Target, DUF3703 domain-containing protein: MHPKLKRAYRAEMMAARRSYRKREDGSAMRHLEIAHVMAQQYVAPHVATHYWMLKIGLRRRSPLQVWGQLLRIVLGAIGSAVGTVPVGNTGGTNISMFRRLPVDPAIQRLLEK

Starting antibody Fv, numbered sequentially along each chain: VH: QVQLVQSGAEVKKPGSSVKVSCKASGGSLSFSRVSWVRQAPGQGLEWMGWIIPTYDSTNYAQKFQGRVIITADESSNTAYMELNSLKSEDTAVYYCAKSNYFPGIRPDPGRIDGFQIWGQGTMVTVSS VL: DIVLTQTPLSLPVSLGDQASISCRSSQSLLHSNGNTYLHWYLQKPGQSPKLLIYKVSNRASGVPDRFSGSGSGTDFTLKISRVEAEDLGVYFCSQEGPDLPITFGAGTKLELK

Co-folded model of the target and the binder:
Amino acid sequence: MHPKLKRAYRAEMMAARRSYRKREDGSAMRHLEIAHVMAQQYVAPHVATHYWMLKIGLRRRSPLQVWGQLLRIVLGAIGSAVGTVPVGNTGGTNISMFRRLPVDPAIQRLLEK
Amino acid sequence: QVQLVQSGAEVKKPGSSVKVSCKASGGSLSFSRVSWVRQAPGQGLEWMGWIIPTYDSTNYAQKFQGRVIITADESSNTAYMELNSLKSEDTAVYYCAKSNYFPGIRPDPGRIDGFQIWGQGTMVTVSS
Amino acid sequence: DIVLTQTPLSLPVSLGDQASISCRSSQSLLHSNGNTYLHWYLQKPGQSPKLLIYKVSNRASGVPDRFSGSGSGTDFTLKISRVEAEDLGVYFCSQEGPDLPITFGAGTKLELK
């Protein structure tokens, strides 16, 4: 992960954690979705986004979100390690884990070396 | 309440450069899009470009490409606009303006709510 | 570049009058995502512009309900139901289309008769 992308990812993850502590789950998920799009090709950062989405699912007592995020931790780690990822996926259980989505131009520029 | 405070008025000679600062107080420039807009005396508004400081991402209007440099320093919560090779037609009030920036992530189309907070403006006079 | 044409350029009124300002774009501002990023600003003498209306019809925070925006496609209208002294100044429409640059109308001066 090159320096610009790493800084942006860290900023989104820090904002997600702050929102989570304030019990602003909608805001936390939005930051995690952005961070997930940034991190899909990198094993550890990708898994970290799903870990926090899992924490939100546990707080909401949502079996769908909990089991969905557990599955995404495993399959997402494999996908990132072998380079097979659905680019633009936001990582939530509200969409298919295989669905590709259009990437915002500002994020697209960050992903480009 | 977020406020944008700009640097003071400047008088410049043709061919020189100017760098205008825009400091945010009462809130962070994080997750913001900071634009620069100018207004020549008695004229309308002209967008010059923007920066997204969190991503260090810039975009410039084609008219100013090559002459304008927009930067930001998140540690000082300040954005900057530098305009080079000044001409008399660059005489204007220069505004910084902030909007919240959320990238478009489907199914959410993103949030583009116009320029919500404006600085007080900085008069730049270019005269020989 | 998208050209925004405002009419009238000058609008003399008496306090308490209804006022109507038109903004027409050179091409449709309807995005593929269903949104229309047409905004209205007021610039009072000696002041910075202030956001009044965003995305055609949404009032910005602190904007009185006597301001309303409407329109679609290429034709947009700002209405003031009862003009007050603090409403005097220059009104600008602006667009943030999918393509840059961001552009503004030439302005409409709302002034006392």

All structures and shifts in binding described here were predicted by computation, and none was observed experimentally.

## Mutant 1: heavy Tyr55Asp

Heavy Tyr55Asp, in CDR-H2, was predicted to bind far more weakly than the starting design, which remained the incumbent. The tyrosine had rested against target Ala8, Met38, Ala106 and Leu110 and hydrogen-bonded to target Glu12. The mutant could not be placed reliably, but a short acid probably suited neither that nonpolar patch nor the neighboring glutamate.

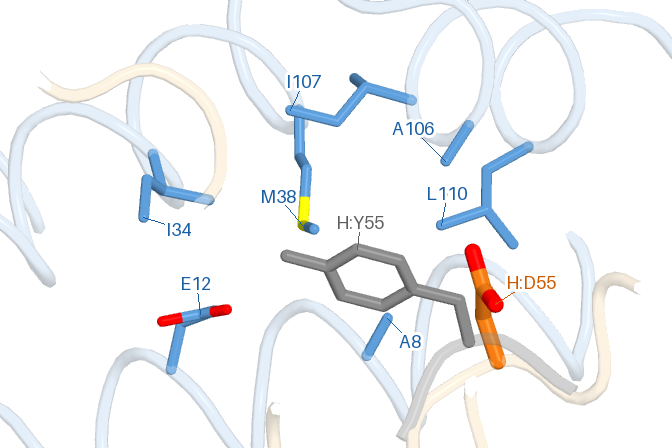
Heavy Tyr55Asp overlaid on the earlier pose, with the old side chain gray, the new one orange, and target residues including Glu12, Met38 and Leu110 blue. Each close-up shows one of several predicted models, with close polar atoms joined by dashes; only those that persist from model to model count as bonds in the text.

## Mutant 2: heavy Tyr101Asn, Phe102Asp, Arg106Met

The calculation strongly disfavored heavy Tyr101Asn, Phe102Asp and Arg106Met, all in CDR-H3. Heavy Tyr101 had hydrogen-bonded to target Asp104, heavy Phe102 had leaned on target Arg30, and heavy Arg106 had lain against target Leu101 and Pro102. No dependable complex emerged, and the loss could not be assigned to any one change.

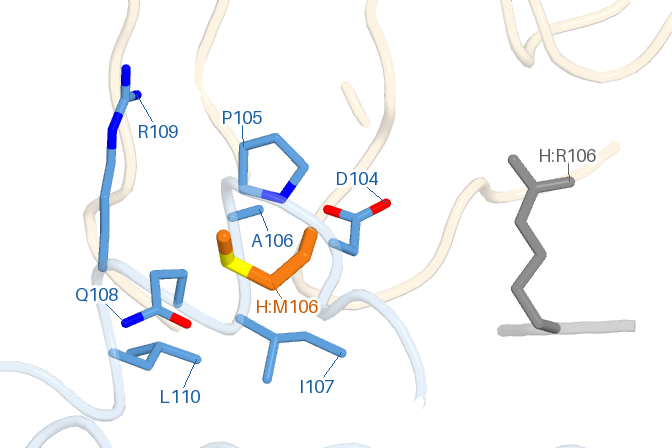
Heavy Arg106Met overlaid on the earlier pose, with target Asp104 through Leu110.

## Mutant 3: heavy Tyr55Val

With heavy Tyr55Val, predicted binding was much weaker, and the binding geometry was uncertain. Valine is nonpolar, but presumably too short to span target Ala8, Met38 and Leu110, and it has no hydroxyl to offer target Glu12.

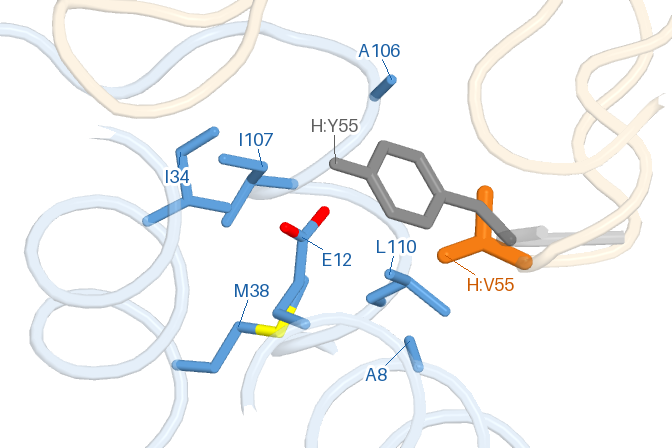
Heavy Tyr55Val overlaid on the earlier pose, near target Glu12, Met38 and Leu110.

## Mutant 4: heavy Phe102Met

Heavy Phe102Met left predicted binding essentially unchanged and was not kept. Methionine preserved the contact with target Arg30 and also reached target Ile34, suggesting that a ring was unnecessary here. Elsewhere, heavy Ser57 gained a hydrogen bond to target Arg109, while heavy Tyr55 lost contact with target Ala106.

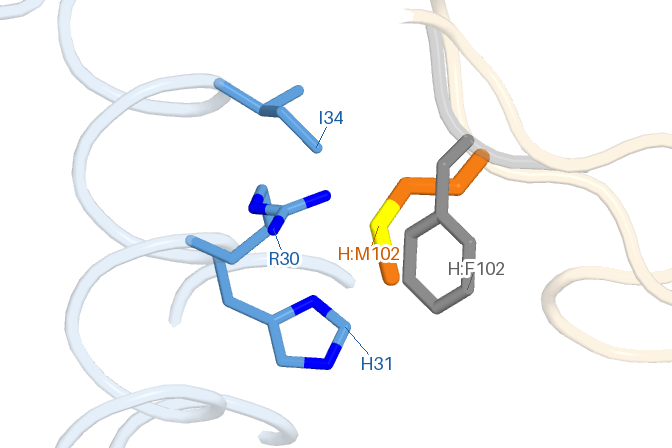
Heavy Phe102Met beside target Arg30, His31 and Ile34.

## Mutant 5: heavy Tyr55Lys, Asp56Glu, Ser57Leu

Heavy Tyr55Lys, Asp56Glu and Ser57Leu together were heavily disfavored by the calculation, which found no trustworthy pose. They replaced the tyrosine ring with a positive charge, lengthened the acid that had formed a salt bridge with target Lys4, and put a nonpolar group where serine had grazed target Arg109. Losing the tyrosine may have sufficed, given the earlier single changes.

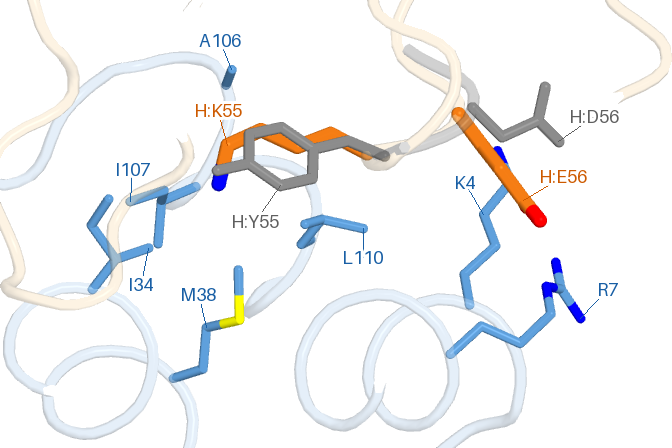
Heavy Tyr55Lys and Asp56Glu overlaid on the earlier pose, near target Lys4, Arg7 and Met38.

## Mutant 6: heavy Thr54Leu

Heavy Thr54Leu was predicted to bind about as tightly as the incumbent and was set aside. Threonine had only brushed target Ala8 and Ala11, whereas leucine settled against both and made a backbone hydrogen bond with target Arg7. Heavy Ser57 also bonded to target Arg109. The added contacts brought no evident benefit.

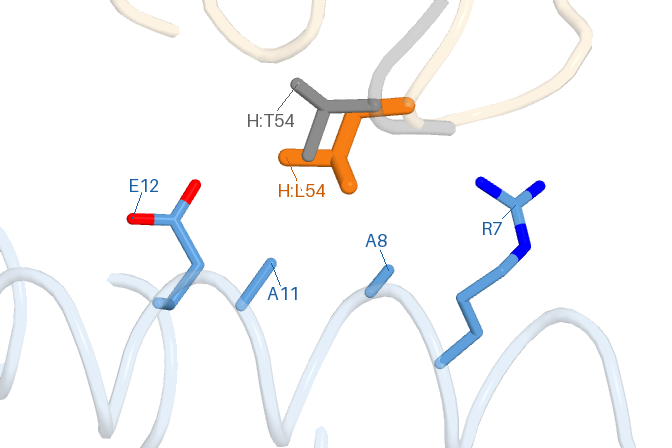
Heavy Thr54Leu beside target Arg7, Ala8, Ala11 and Glu12.

## Mutant 7: heavy Ser57Asp

Heavy Ser57Asp was predicted to bind more tightly and became the incumbent. A glancing contact between this CDR-H2 position and target Arg109 turned into a salt bridge. Because the change was made alone, the gain belonged to it, most likely through that charge pairing.

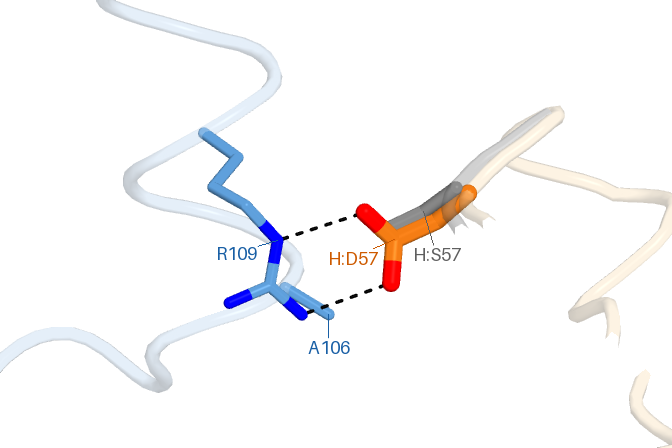
Heavy Ser57Asp beside target Ala106 and Arg109.

## Mutant 8: heavy Phe31Ile, Tyr55Arg, Ile105Val

Combining heavy Phe31Ile, Tyr55Arg and Ile105Val gave far weaker predicted binding than the new incumbent. Heavy Phe31, in CDR-H1, had covered target Ala11, Glu12, Ala15 and His31, and heavy Ile105 had touched target Glu33, Ile34 and Thr90. Both shrank while the tyrosine again gave way to a charge. Without a credible structure, their effects could not be separated.

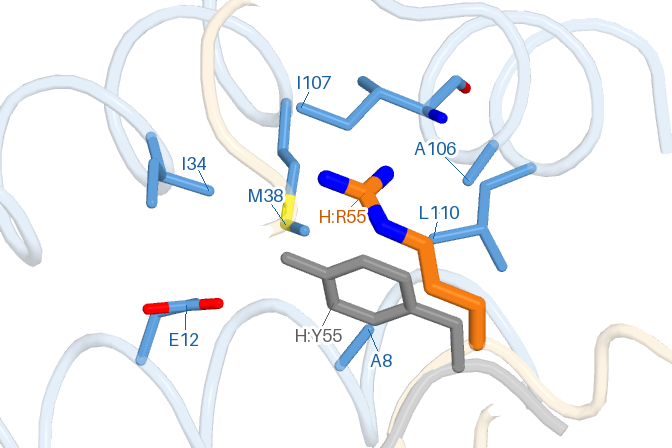
Heavy Tyr55Arg overlaid on the earlier pose, near target Glu12, Met38 and Leu110.

## Mutant 9: heavy Gly104Lys

The calculation was indifferent to heavy Gly104Lys, so the incumbent stood. The hydrogen bond to target Asp104 ran through the backbone and survived, which may explain the tolerance. Heavy Asp57 picked up contact with target Ala106, and heavy Phe102 came away from target Arg30.

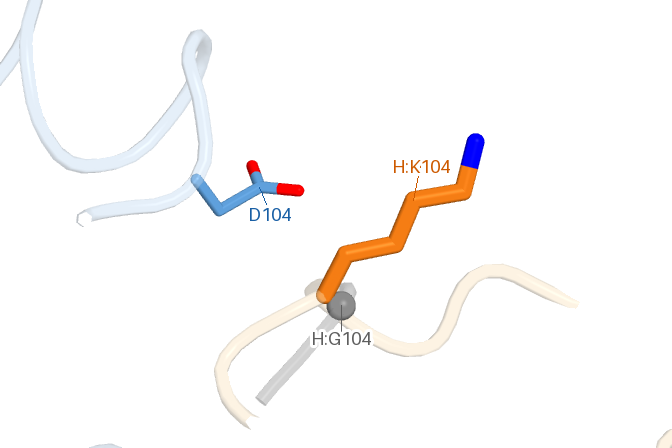
Heavy Gly104Lys beside target Asp104.

## Mutant 10: heavy Pro107Gly, Arg111Tyr, Ile112Val

Heavy Pro107Gly, Arg111Tyr and Ile112Val were favored by the calculation and carried forward together. None of these CDR-H3 positions touched the target consistently, before or after. Heavy Asp56 traded its backbone hydrogen bond with target Lys4 for one with target Lys113, adding a salt bridge there, and heavy Asp57 met target Ala106. Heavy Phe102 and Asp108 both lost their hold on target Arg30. An altered loop shape may have adjusted the fit indirectly.

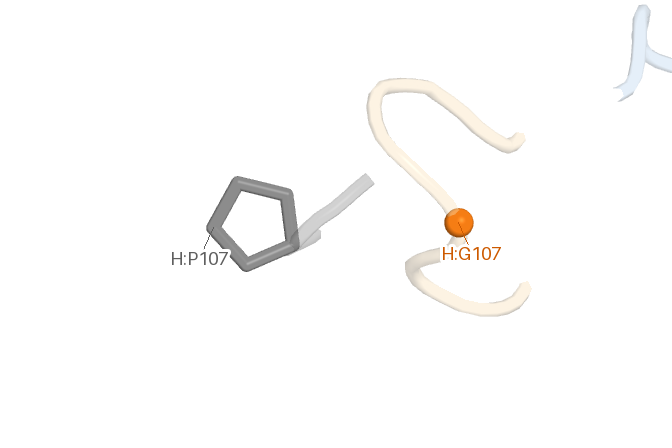
Heavy Pro107Gly, with the old binder overlaid on the new pose and no target residue near enough to draw.

## Mutant 11: heavy Leu29Phe, Ile52Leu, Asn100Lys

Adding heavy Leu29Phe, Ile52Leu and Asn100Lys, one in each heavy CDR, tightened predicted binding, and this mutant took over as incumbent. Heavy position 52 still only skimmed target Ala106, the other two made no lasting contact, and heavy Ile105 parted from target Thr90. The contacts did not explain the gain.

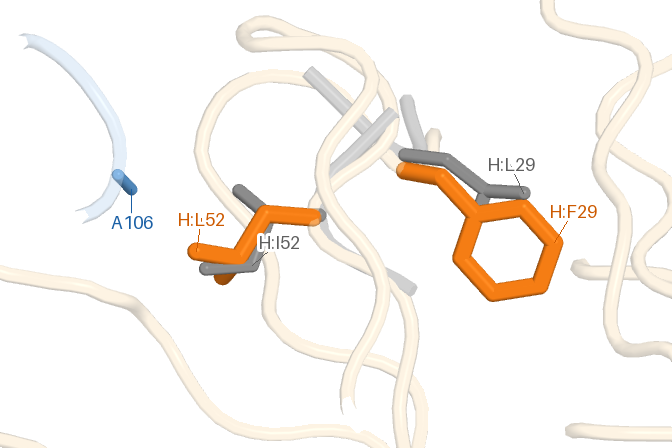
Heavy Ile52Leu and Leu29Phe, with target Ala106.

## Mutant 12: heavy Pro103Tyr

Heavy Pro103Tyr, in CDR-H3, was predicted to bind much more weakly. Proline had nestled against target Ile34, Asp104 and Ile107, with a backbone hydrogen bond to target Arg30. Tyrosine additionally reached target Met38 and Ala106 but lost that bond. Heavy Tyr55 exchanged target Ile107 for Ala8, and heavy Asp56 let go of target Lys113. The larger ring probably crowded the patch already occupied by heavy Tyr55.

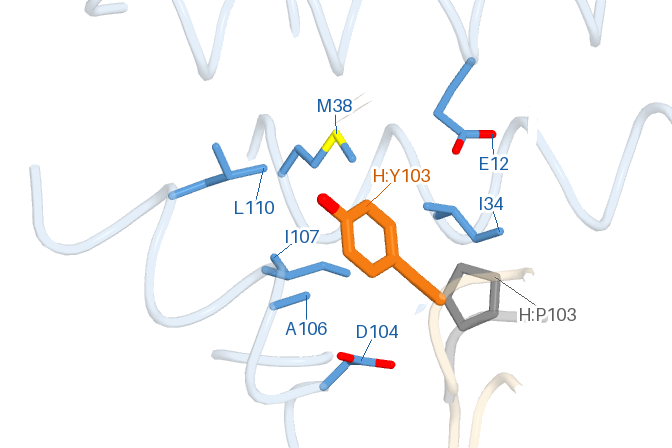
Heavy Pro103Tyr among target Ile34, Met38, Asp104 and Ile107.

## Mutant 13: heavy Asp56Asn, Tyr101Leu, Ile105Gly

Heavy Asp56Asn, Tyr101Leu and Ile105Gly were sharply disfavored by the calculation. The neutral asparagine lost the salt bridges to target Lys4 and Lys113, leucine touched target Asp104 without hydrogen-bonding to it, and glycine scarcely reached target Arg30 and Glu33. The antibody shifted, taking heavy Phe31 off target Ala11, Glu12 and Ala15. New contacts, including a salt bridge from heavy Arg33 to target Asp104, apparently could not compensate.

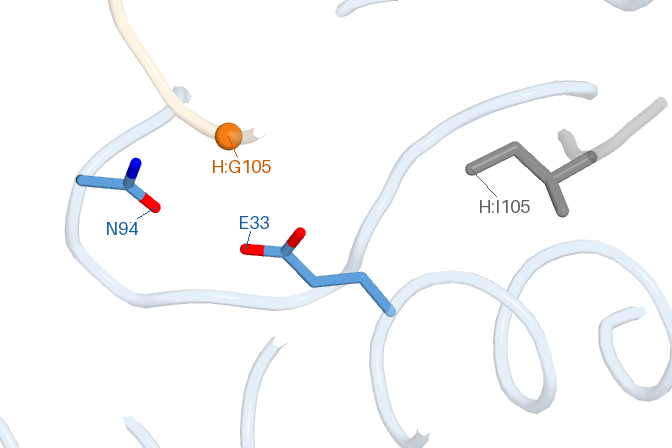
Heavy Ile105Gly near target Glu33 and Asn94, with the old binder overlaid on the new pose.

## Mutant 14: heavy Tyr55Leu

Heavy Tyr55Leu was predicted to bind more weakly than the incumbent and was dropped. Leucine retained contact with target Ile107 but lost target Met38 and Leu110, along with the hydrogen bond to target Glu12. The penalty was milder than for aspartate or valine, perhaps because leucine replaced more of the ring's nonpolar bulk, although the surrounding sequence also differed.

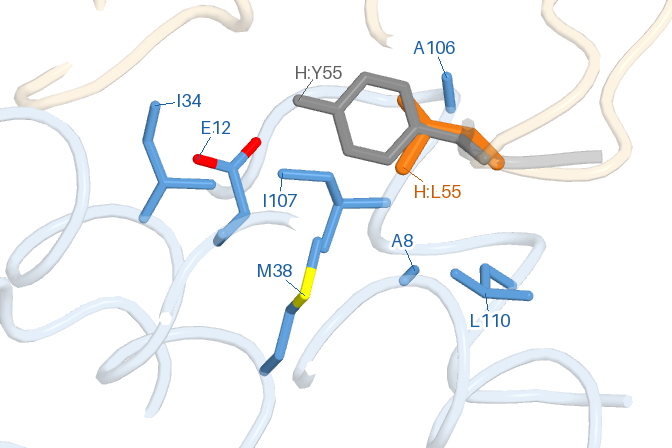
Heavy Tyr55Leu among target Glu12, Met38, Ile107 and Leu110.

## What the predictions favored

The best design was mutant 11, predicted to bind far more tightly than the start. It carried heavy Leu29Phe, Ile52Leu, Ser57Asp, Asn100Lys, Pro107Gly, Arg111Tyr and Ile112Val, with the light chain unchanged.

Final design: VH: QVQLVQSGAEVKKPGSSVKVSCKASGGSFSFSRVSWVRQAPGQGLEWMGWILPTYDDTNYAQKFQGRVIITADESSNTAYMELNSLKSEDTAVYYCAKSKYFPGIRGDPGYVDGFQIWGQGTMVTVSS VL: DIVLTQTPLSLPVSLGDQASISCRSSQSLLHSNGNTYLHWYLQKPGQSPKLLIYKVSNRASGVPDRFSGSGSGTDFTLKISRVEAEDLGVYFCSQEGPDLPITFGAGTKLELK

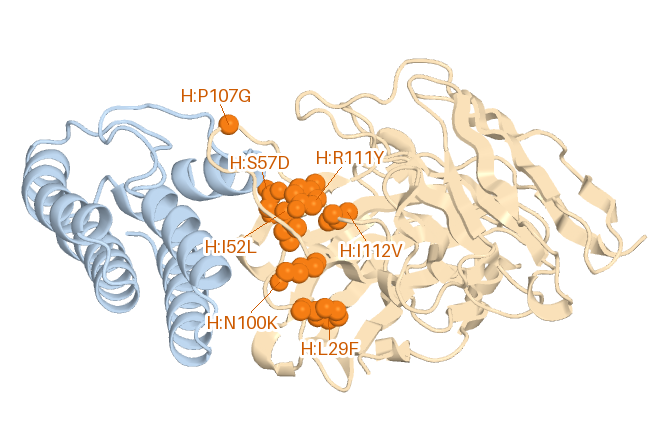
The whole final complex, with the target pale blue, the binder pale orange and side chains differing from the start as orange spheres.

The heavy chain carried the modelled interface. In CDR-H2, the predictions favored tyrosine at heavy 55, covering target Met38, Ile107 and Leu110 while bonding to target Glu12. They also favored aspartate at heavy 57, facing target Arg109. In CDR-H3, compact proline at heavy 103 suited the surface around target Ile34.

Heavy Phe31, Asp56, Tyr101, Ile105 and Arg106 were changed only in groups, so the case for each was less direct. Their contacts suggested keeping nonpolar bulk at heavy 31 and 105, an acid at heavy 56 for target Lys4 and Lys113, a hydrogen-bond donor at heavy 101 for target Asp104, and a positive charge at heavy 106 for target Glu33. Heavy 54, 102 and 104 each tolerated a substitution, and grouped changes with little direct target contact helped.

The predictions argued against smaller or charged residues at heavy 55, a bulky ring at heavy 103, and replacing several contacting side chains at once.